# NAB domain-containing protein (*Amborella trichopoda*): minibinder design notes

The target is a NAB domain-containing protein from *Amborella trichopoda*; the sequence used may be one domain of it.

Target sequence: MSISFEDEEDVSEAALEACLMKDPKSQDIAHLREVVFWLRWEVEHYRSKLDFYEGKVEQAKETMSSVKRKLSRVMEIIC

Starting binder sequence: SPLRDFIRRAASRAARSVADGLEDYVAQFLALVRRQERQGLRSPALIRLLIRIARDLLRAYEILRDNGIDDPDTRRNMRLIRDYLRRAA

Predicted complex (target, then binder):
């Protein structure tokens, strides 16, 4: 379901593969931590944006439900 | 990034659906206003209900504009609704 972004964003996969092929010293571990940090930051950043957009759409949908009901009331009065 | 692109596409689809629904409701609203004006129906309760519908439609359009949706059809619809509110005030 979600995986197509990872396929299209080879940079993260290539960076991780490069780290796995490196010497297994602590330097490699520090690099992996940095990759994980930036991936987490990116996920959290875009999750926050998604929450914002979903909130706005939900607000508009609530307003539209109210409009639909009021239009029905007007139609009953006029028609 | 692909994640950004995915989120943008999902938000755009949802916003487009809302915009399409608003255009339909605006058409219905304006048709009912024309009928009300032609029939000379001046009930204060009816006019208050029409005014509230107009304000709700504007609020929904303002939400869409705040999220970057601003095209000529949206601008025209907002103008028509504001014109009605001016007449009804």
């Amino acid at each position: 379901m979600s995986i197509s972004f990872e396929d299209e964003e080879d940079v993260s996969e290539a960076a991780l593969e490069a780290c796995l092929m490196k010497d297994p010293k602590s330097q490699d571990i520090a690099h992996l931590r940095e990759v994980v940090f930036w991936l987490r930051w990116e996920v959290e950043h875009y999750r926050s944006k998604l929450d914002f957009y979903e909130g706005k759409v939900e607000q508009a949908k609530e307003t539209m439900s109210s409009v639909k009901r009021k239009l029905s009331r007007v139609m009953e009065i006029i028609c | 990034s692909p994640l950004r692109d995915f989120i943008r596409r999902a938000a755009s689809r949802a916003a487009r659906s809302v915009a399409d629904g608003l255009e339909d409701y605006v058409a219905q609203f304006l048709a009912l206003v024309r009928r009300q004006e032609r029939q000379g129906l001046r009930s204060p309760a009816l006019i208050r209900l029409l005014i509230r519908i107009a304000r709700d439609l504007l609020r929904a359009y303002e939400i869409l504009r705040d999220n970057g949706i601003d095209d000529p059809d949206t601008r025209r619809n907002m103008r028509l609704i504001r014109d009605y509110l001016r007449r009804a005030a």

Both the structures and the outcomes on this page are computed: a structure prediction model's view of the interface settles each result, and nothing here has been measured in an assay.

## Trial 1: L41E

The first mutation is L41->E. L41 sits in the loop between the binder's two helices, where its greasy side chain packs against the target's I78, near the end of the target chain.

The mutation is predicted to weaken binding by a large margin, so the starting design remains the best design so far. The model no longer places the binder reliably, so E41 has no contacts that can be trusted. A likely reason is that a charged glutamate is a poor partner for the hydrophobic I78.

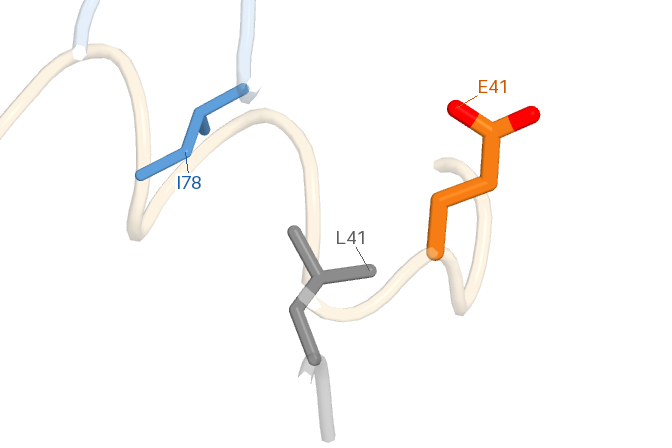
Close-up of L41E laid onto the earlier design's pose, with the old leucine in gray, the new glutamate in orange and the target's I78 in blue. Dashes in these pictures mark polar contacts in a single prediction; the description keeps to bonds found in a majority of the models.

## Trial 2: L3P and Q28S

Two mutations come together here, both in the binder's first helix. L3->P changes a leucine near the start of the chain that packs on the target's V43 and Y46. Q28->S shortens a side chain that lies against the target's L71.

Predicted affinity decreases sharply, and the starting design is kept. Neither new residue has a dependable position at the interface. Proline fits poorly into many helical positions and P3 also gives up leucine's larger hydrophobic surface, which may explain part of the loss. The share due to Q28S can't be separated.

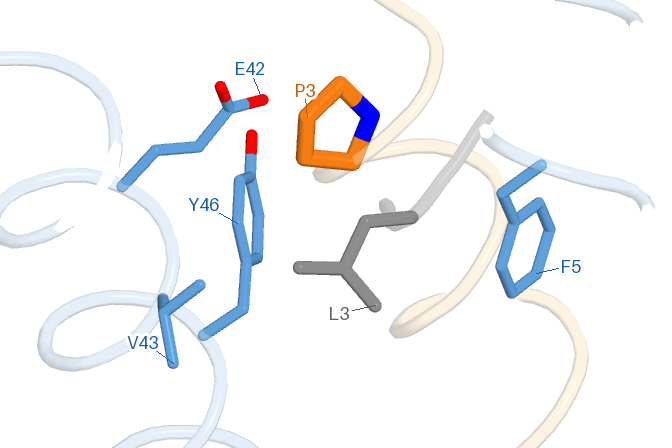
Close-up of L3P laid onto the earlier design's pose, with the target's F5, E42, V43 and Y46 drawn.

## Trial 3: A14I and R35K

A14->I enlarges a small residue in the middle of helix 1 that packs on the target's V57. R35->K, near the end of the same helix, swaps one positive side chain for another; R35 packs on the target's I78 and C79.

The modelled interaction gets weaker, a plain loss though not a collapse, and the pair is not carried forward. I14 still packs on V57, while K35 keeps I78 but loses C79. That lost contact may contribute, but the extra bulk at position 14 may matter too, and this trial can't tell them apart.

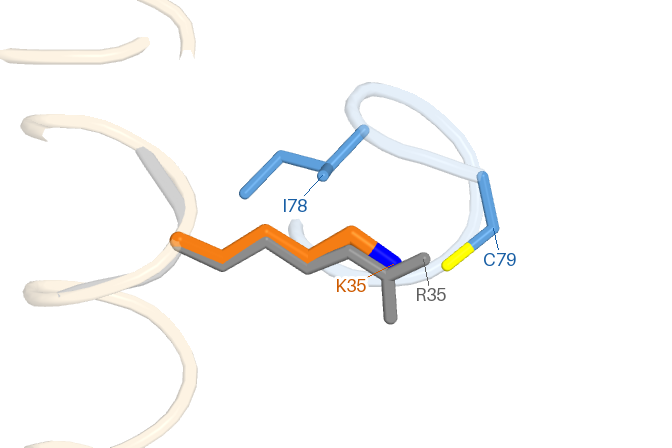
Close-up of R35K, with the old binder laid onto the new pose and the target's I78 and C79 drawn.

## Trial 4: L22F and Q36Y

Both mutations put an aromatic ring into helix 1. L22->F replaces a leucine that packs on the target's M64. Q36->Y replaces a glutamine that makes only marginal contact with the target's I78.

The double mutant scores far below the best design so far, which stays unchanged. The predicted complex is too uncertain to show what either ring touches. One possibility is that the larger, stiffer rings don't fit the space available, but which of the two does the harm is unknown.

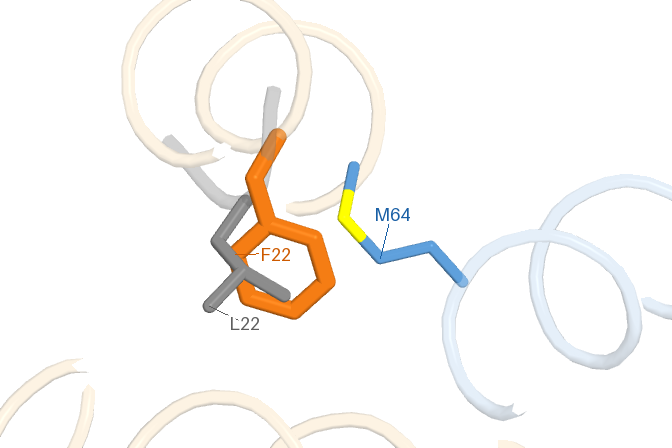
Close-up of L22F laid onto the earlier design's pose, with the target's M64 drawn.

## Trial 5: Q39M

Q39->M stands alone. Q39 lies at the end of helix 1, at the fringe of the interface, and just reaches the target's I78. Methionine is similar in length but hydrophobic.

This mutation is expected to reduce affinity greatly, and the starting design is retained. No trustworthy placement emerges for M39. The old residue's slight contact doesn't explain so large a drop; added hydrophobic surface near I78 evidently isn't enough to secure a predicted gain.

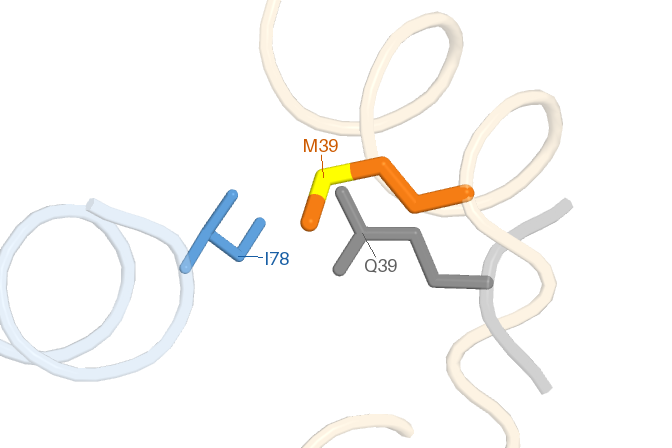
Close-up of Q39M, with the target's I78 drawn.

## Trial 6: L3T and R52K

L3->T returns to the leucine that packs on the target's V43 and Y46, this time putting in a smaller, partly polar residue. R52->K, in the binder's second helix, changes an arginine that packs on the target's K70 and keeps its positive charge.

The modelled interaction becomes much weaker, and neither mutation is kept. Again the model doesn't settle on a pose, so new contacts can't be read. Threonine offers less hydrophobic surface than leucine, a plausible source of trouble, though R52K may also play a part.

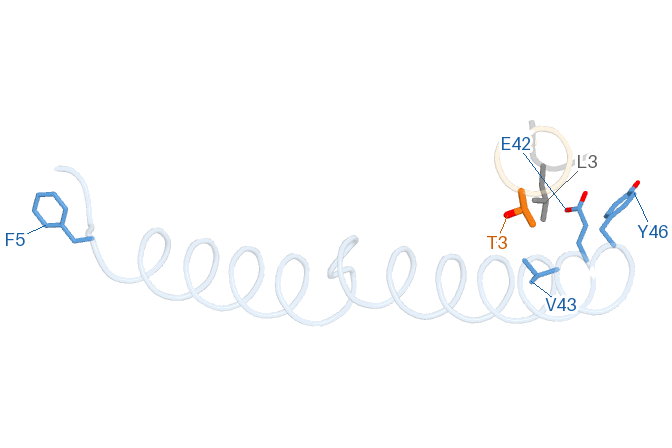
Close-up of L3T, with the target's F5, E42, V43 and Y46 drawn.

## Trial 7: P2W

P2->W replaces a small, rigid residue at the start of helix 1 with a large aromatic one. P2 has no lasting contact with the target.

The variant scores below the best design so far, by a clear but not extreme margin, and is dropped. W2 finds no stable contact either. Next to it, the backbone of S1 gains an H-bond to the target's E13, yet this doesn't rescue the prediction. The contacts leave the loss unexplained.

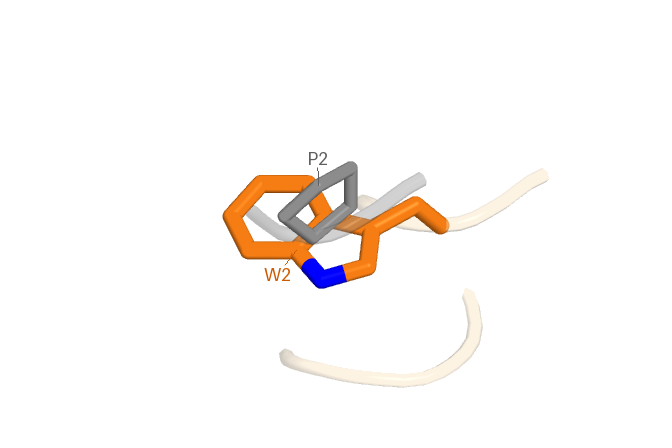
Close-up of P2W, with the old binder laid onto the new pose and no target residue close enough to be drawn.

## Trial 8: L41H

L41->H revisits the loop leucine that packs on the target's I78. Histidine is polar and carries a ring, but lacks the full negative charge tried there before.

Binding is again predicted to weaken severely, and the starting design stands. H41 has no reliable modelled position. With both glutamate and histidine failing here, the likeliest common factor is the loss of a purely hydrophobic side chain beside I78.

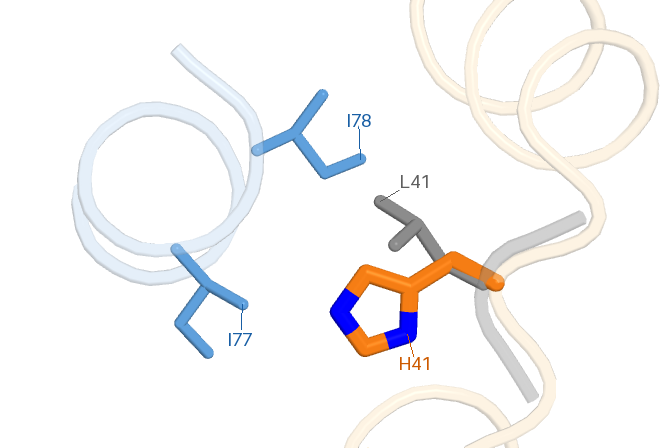
Close-up of L41H laid onto the earlier design's pose, with the target's I77 and I78 drawn.

## Trial 9: L3Q and A60S

L3->Q puts a longer polar side chain where leucine packs on the target's V43 and Y46. A60->S makes a small change in helix 2, where the binder's A60 packs on the target's T63.

Predicted affinity falls heavily, so both mutations are discarded. Q3 loses its hold on the target, and S60 is left with only faint contact with the target's A60, T63 and M64. Glutamine's polarity probably suits the V43 and Y46 surface poorly, but the weakened contact at position 60 could also contribute.

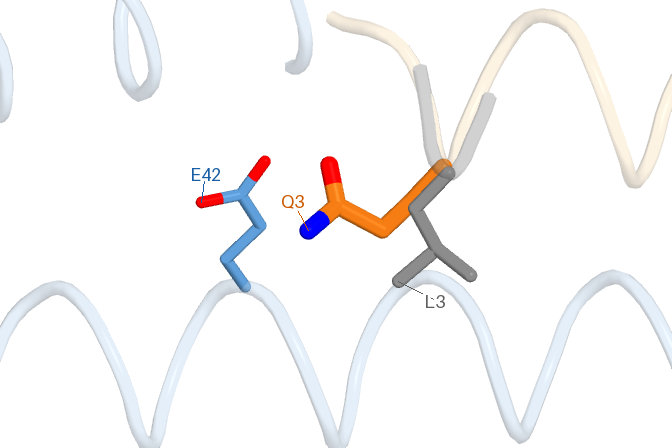
Close-up of L3Q, with the old binder laid onto the new pose and the target's E42 drawn.

## Trial 10: I7V

I7->V trims a hydrophobic residue in helix 1 by one carbon. I7 packs on the target's Y46 and L50.

The mutation is predicted to strengthen binding, a clear gain, and I7V becomes part of the best design so far. V7 keeps both contacts. Nearby, S1 gains an H-bond to the target's E13 and packs on it, while L3 adds contact with the target's E42. The smaller side chain may let this end of the binder settle better, though that is only an inference.

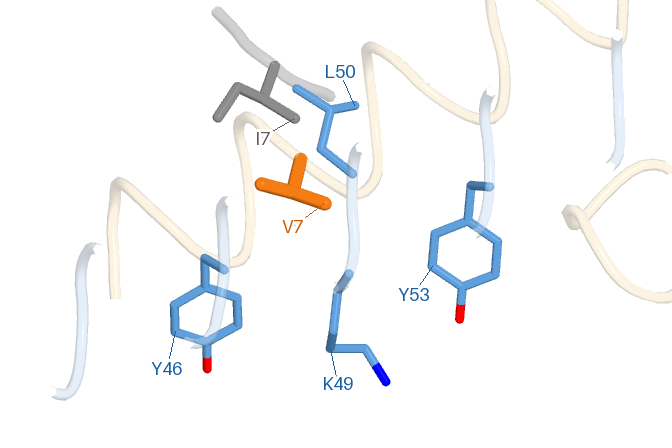
Close-up of I7V, with the old binder laid onto the new pose and the target's Y46, K49, L50 and Y53 drawn.

## Trial 11: R4A

Working now from the I7V design, R4->A removes a long positive side chain near the start of helix 1. In this design R4 forms salt bridges with the target's D10 and E13 and packs on Y46.

Predicted affinity is essentially unchanged, and the I7V design is kept. A4 still packs on Y46 but has no charge to offer the acidic residues. Perhaps these salt bridges add little net benefit because charged groups must give up water to pair.

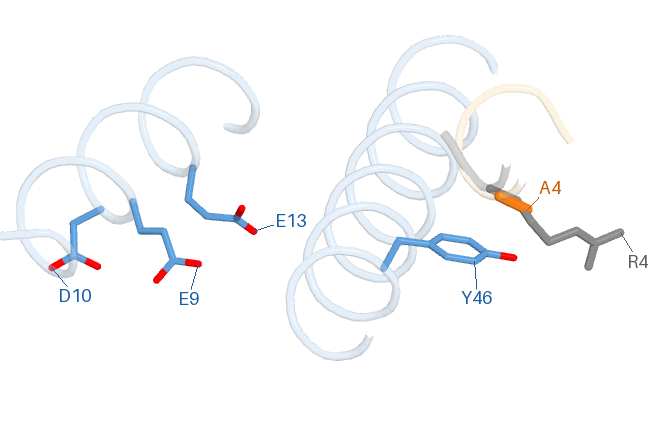
Close-up of R4A, with the target's E9, D10, E13 and Y46 drawn.

## Trial 12: V7Y and Y25Q

V7->Y puts a large aromatic residue where valine packs on the target's Y46 and L50. Y25->Q removes another aromatic from helix 1; Y25 packs on the target's M64, V67, K68 and L71.

The pair scores level with the best design so far and isn't carried forward. Y7 keeps its old contacts and adds R47. Q25 loses K68, but its side chain gains an H-bond to the backbone of M64. Elsewhere, the binder's N67 loses its H-bond to the backbone of the target's Y53. These gains and losses may offset one another, so neither mutation can be called neutral by itself.

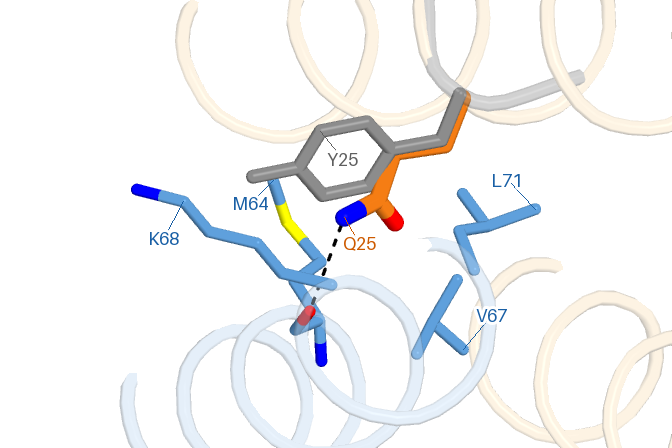
Close-up of Y25Q, with the old binder laid onto the new pose and the target's M64, V67, K68 and L71 drawn.

## Trial 13: A14V

A14->V tests position 14 alone, with a branched side chain smaller than the isoleucine of trial 3. A14 packs on the target's V57.

The mutation is expected to reduce affinity by a large margin, and the I7V design remains in place. V14 still packs on V57, so the listed contacts don't account for the drop. Extra bulk in a tight spot is a reasonable suspicion, and would also fit the loss seen with isoleucine.

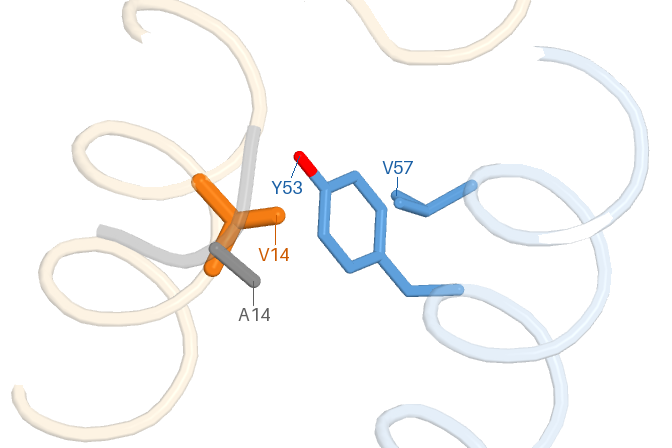
Close-up of A14V, with the target's Y53 and V57 drawn.

## Trial 14: I63D and N67A

Both mutations lie towards the end of helix 2. I63->D swaps a hydrophobic residue that packs on the target's K56, Q59 and A60 for a negative one. N67->A removes a side chain that packs on the target's Y53 and forms an H-bond to its backbone.

The modelled interaction gets clearly stronger, and both mutations join I7V in the best design so far. D63 forms a salt bridge with K56 and an H-bond to Q59, while A67 still packs on Y53. The binder's A60 and L64 now pack on the target's A60, and D66 packs on K56; S1 loses its contacts with E13. Opposite charges at D63 and K56 offer a likely reason, but N67A's share is unknown.

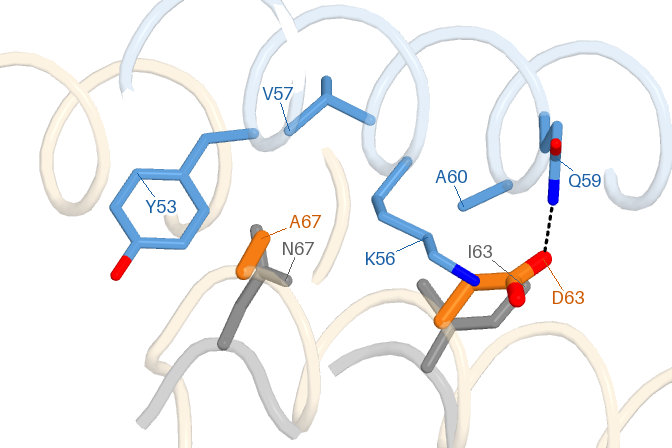
Close-up of I63D and N67A, with the target's Y53, K56, V57, Q59 and A60 drawn.

## Trial 15: I53W and D56S

I53->W puts a bulky aromatic into helix 2 where isoleucine packs on the target's K70 and L71. D56->S removes a negative charge one turn further on; D56 packs on the target's T63 and V67 and forms a salt bridge with K70.

Predicted affinity drops steeply, and the design from trial 14 is kept. The model can't place the altered interface with confidence. Losing the charge that pairs with K70 may hurt, as may tryptophan's size, and the two effects remain entangled.

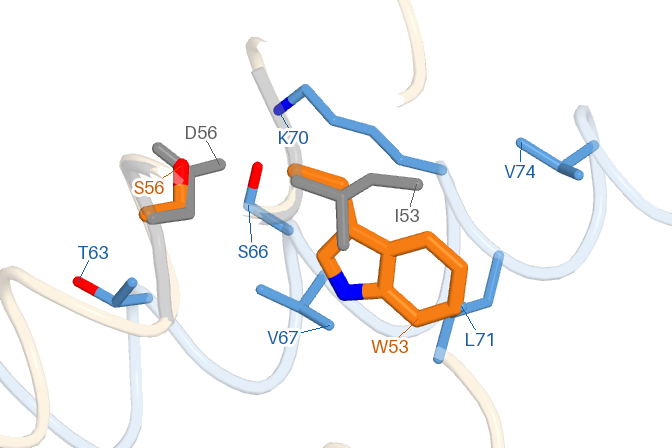
Close-up of I53W and D56S laid onto the earlier design's pose, with the target's T63, S66, V67, K70, L71 and V74 drawn.

## Trial 16: I69V

I69->V trims a hydrophobic residue in the loop after helix 2. I69 has no steady contact with the target.

The variant scores about the same as the best design so far, which is left as it is. V69 doesn't reach the target either. A small change between similar side chains away from the interface would be expected to matter little.

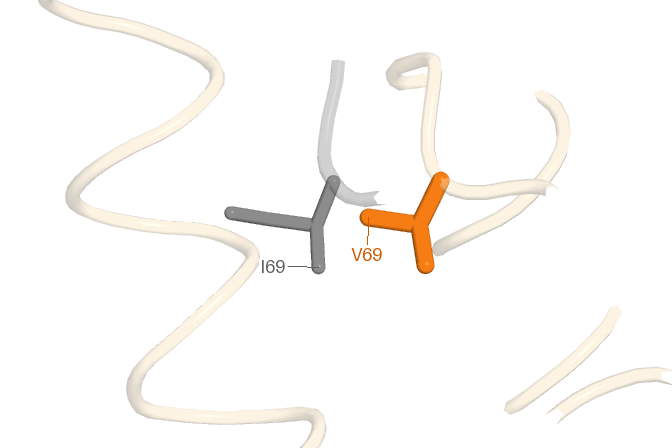
Close-up of I69V, with no target residue close enough to be drawn.

## The final design

The overall best is the design from trial 14, which carries I7V, I63D and N67A. It is predicted to bind far more strongly than the starting design, and its modelled interface is confident.

Final binder sequence: SPLRDFVRRAASRAARSVADGLEDYVAQFLALVRRQERQGLRSPALIRLLIRIARDLLRAYEDLRDAGIDDPDTRRNMRLIRDYLRRAA

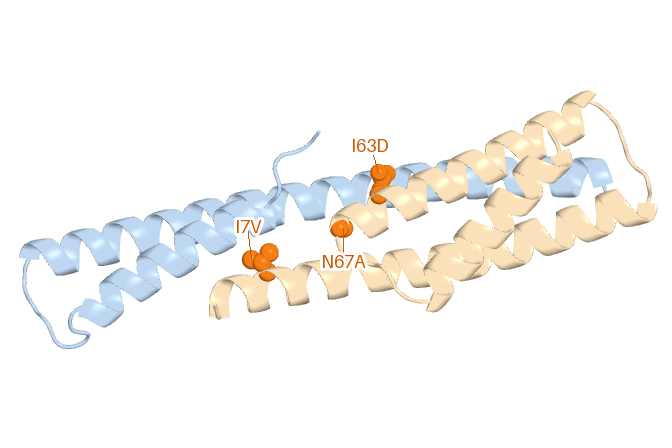
The whole final complex, with the target in pale blue, the binder in pale orange and the side chains that differ from the start shown as orange spheres.

## What this target wants from a binder

The predictions favor two helices that lay a hydrophobic stripe along the target, with charges placed where the target offers an opposite one.

In helix 1, L3 meets V43 and Y46, and proline, threonine and glutamine there all come with large predicted losses. Each arrived with a second mutation, so the case for leucine is strong but not isolated. V7 suits Y46 and L50, and is the one single mutation with a clear predicted gain. A14 should stay small beside V57: valine alone is predicted to be harmful, and isoleucine appears in a losing pair. L41, in the loop, should stay hydrophobic against I78, since glutamate and histidine each fail alone.

In helix 2, a negative side chain at position 63 suits K56, although its gain came together with N67A. D56 pairs with K70 in the same way, but its importance is untested by itself. R4 faces the acidic E9, D10 and E13, yet losing its charge made no clear difference, so a salt bridge isn't automatically a gain.

The main things to avoid are polar replacements at L41, and probably at L3, and added bulk at A14. Extra hydrophobic or aromatic surface at the edges is no safe bet either: Q39M and P2W are both predicted to weaken binding, for reasons the contacts don't reveal.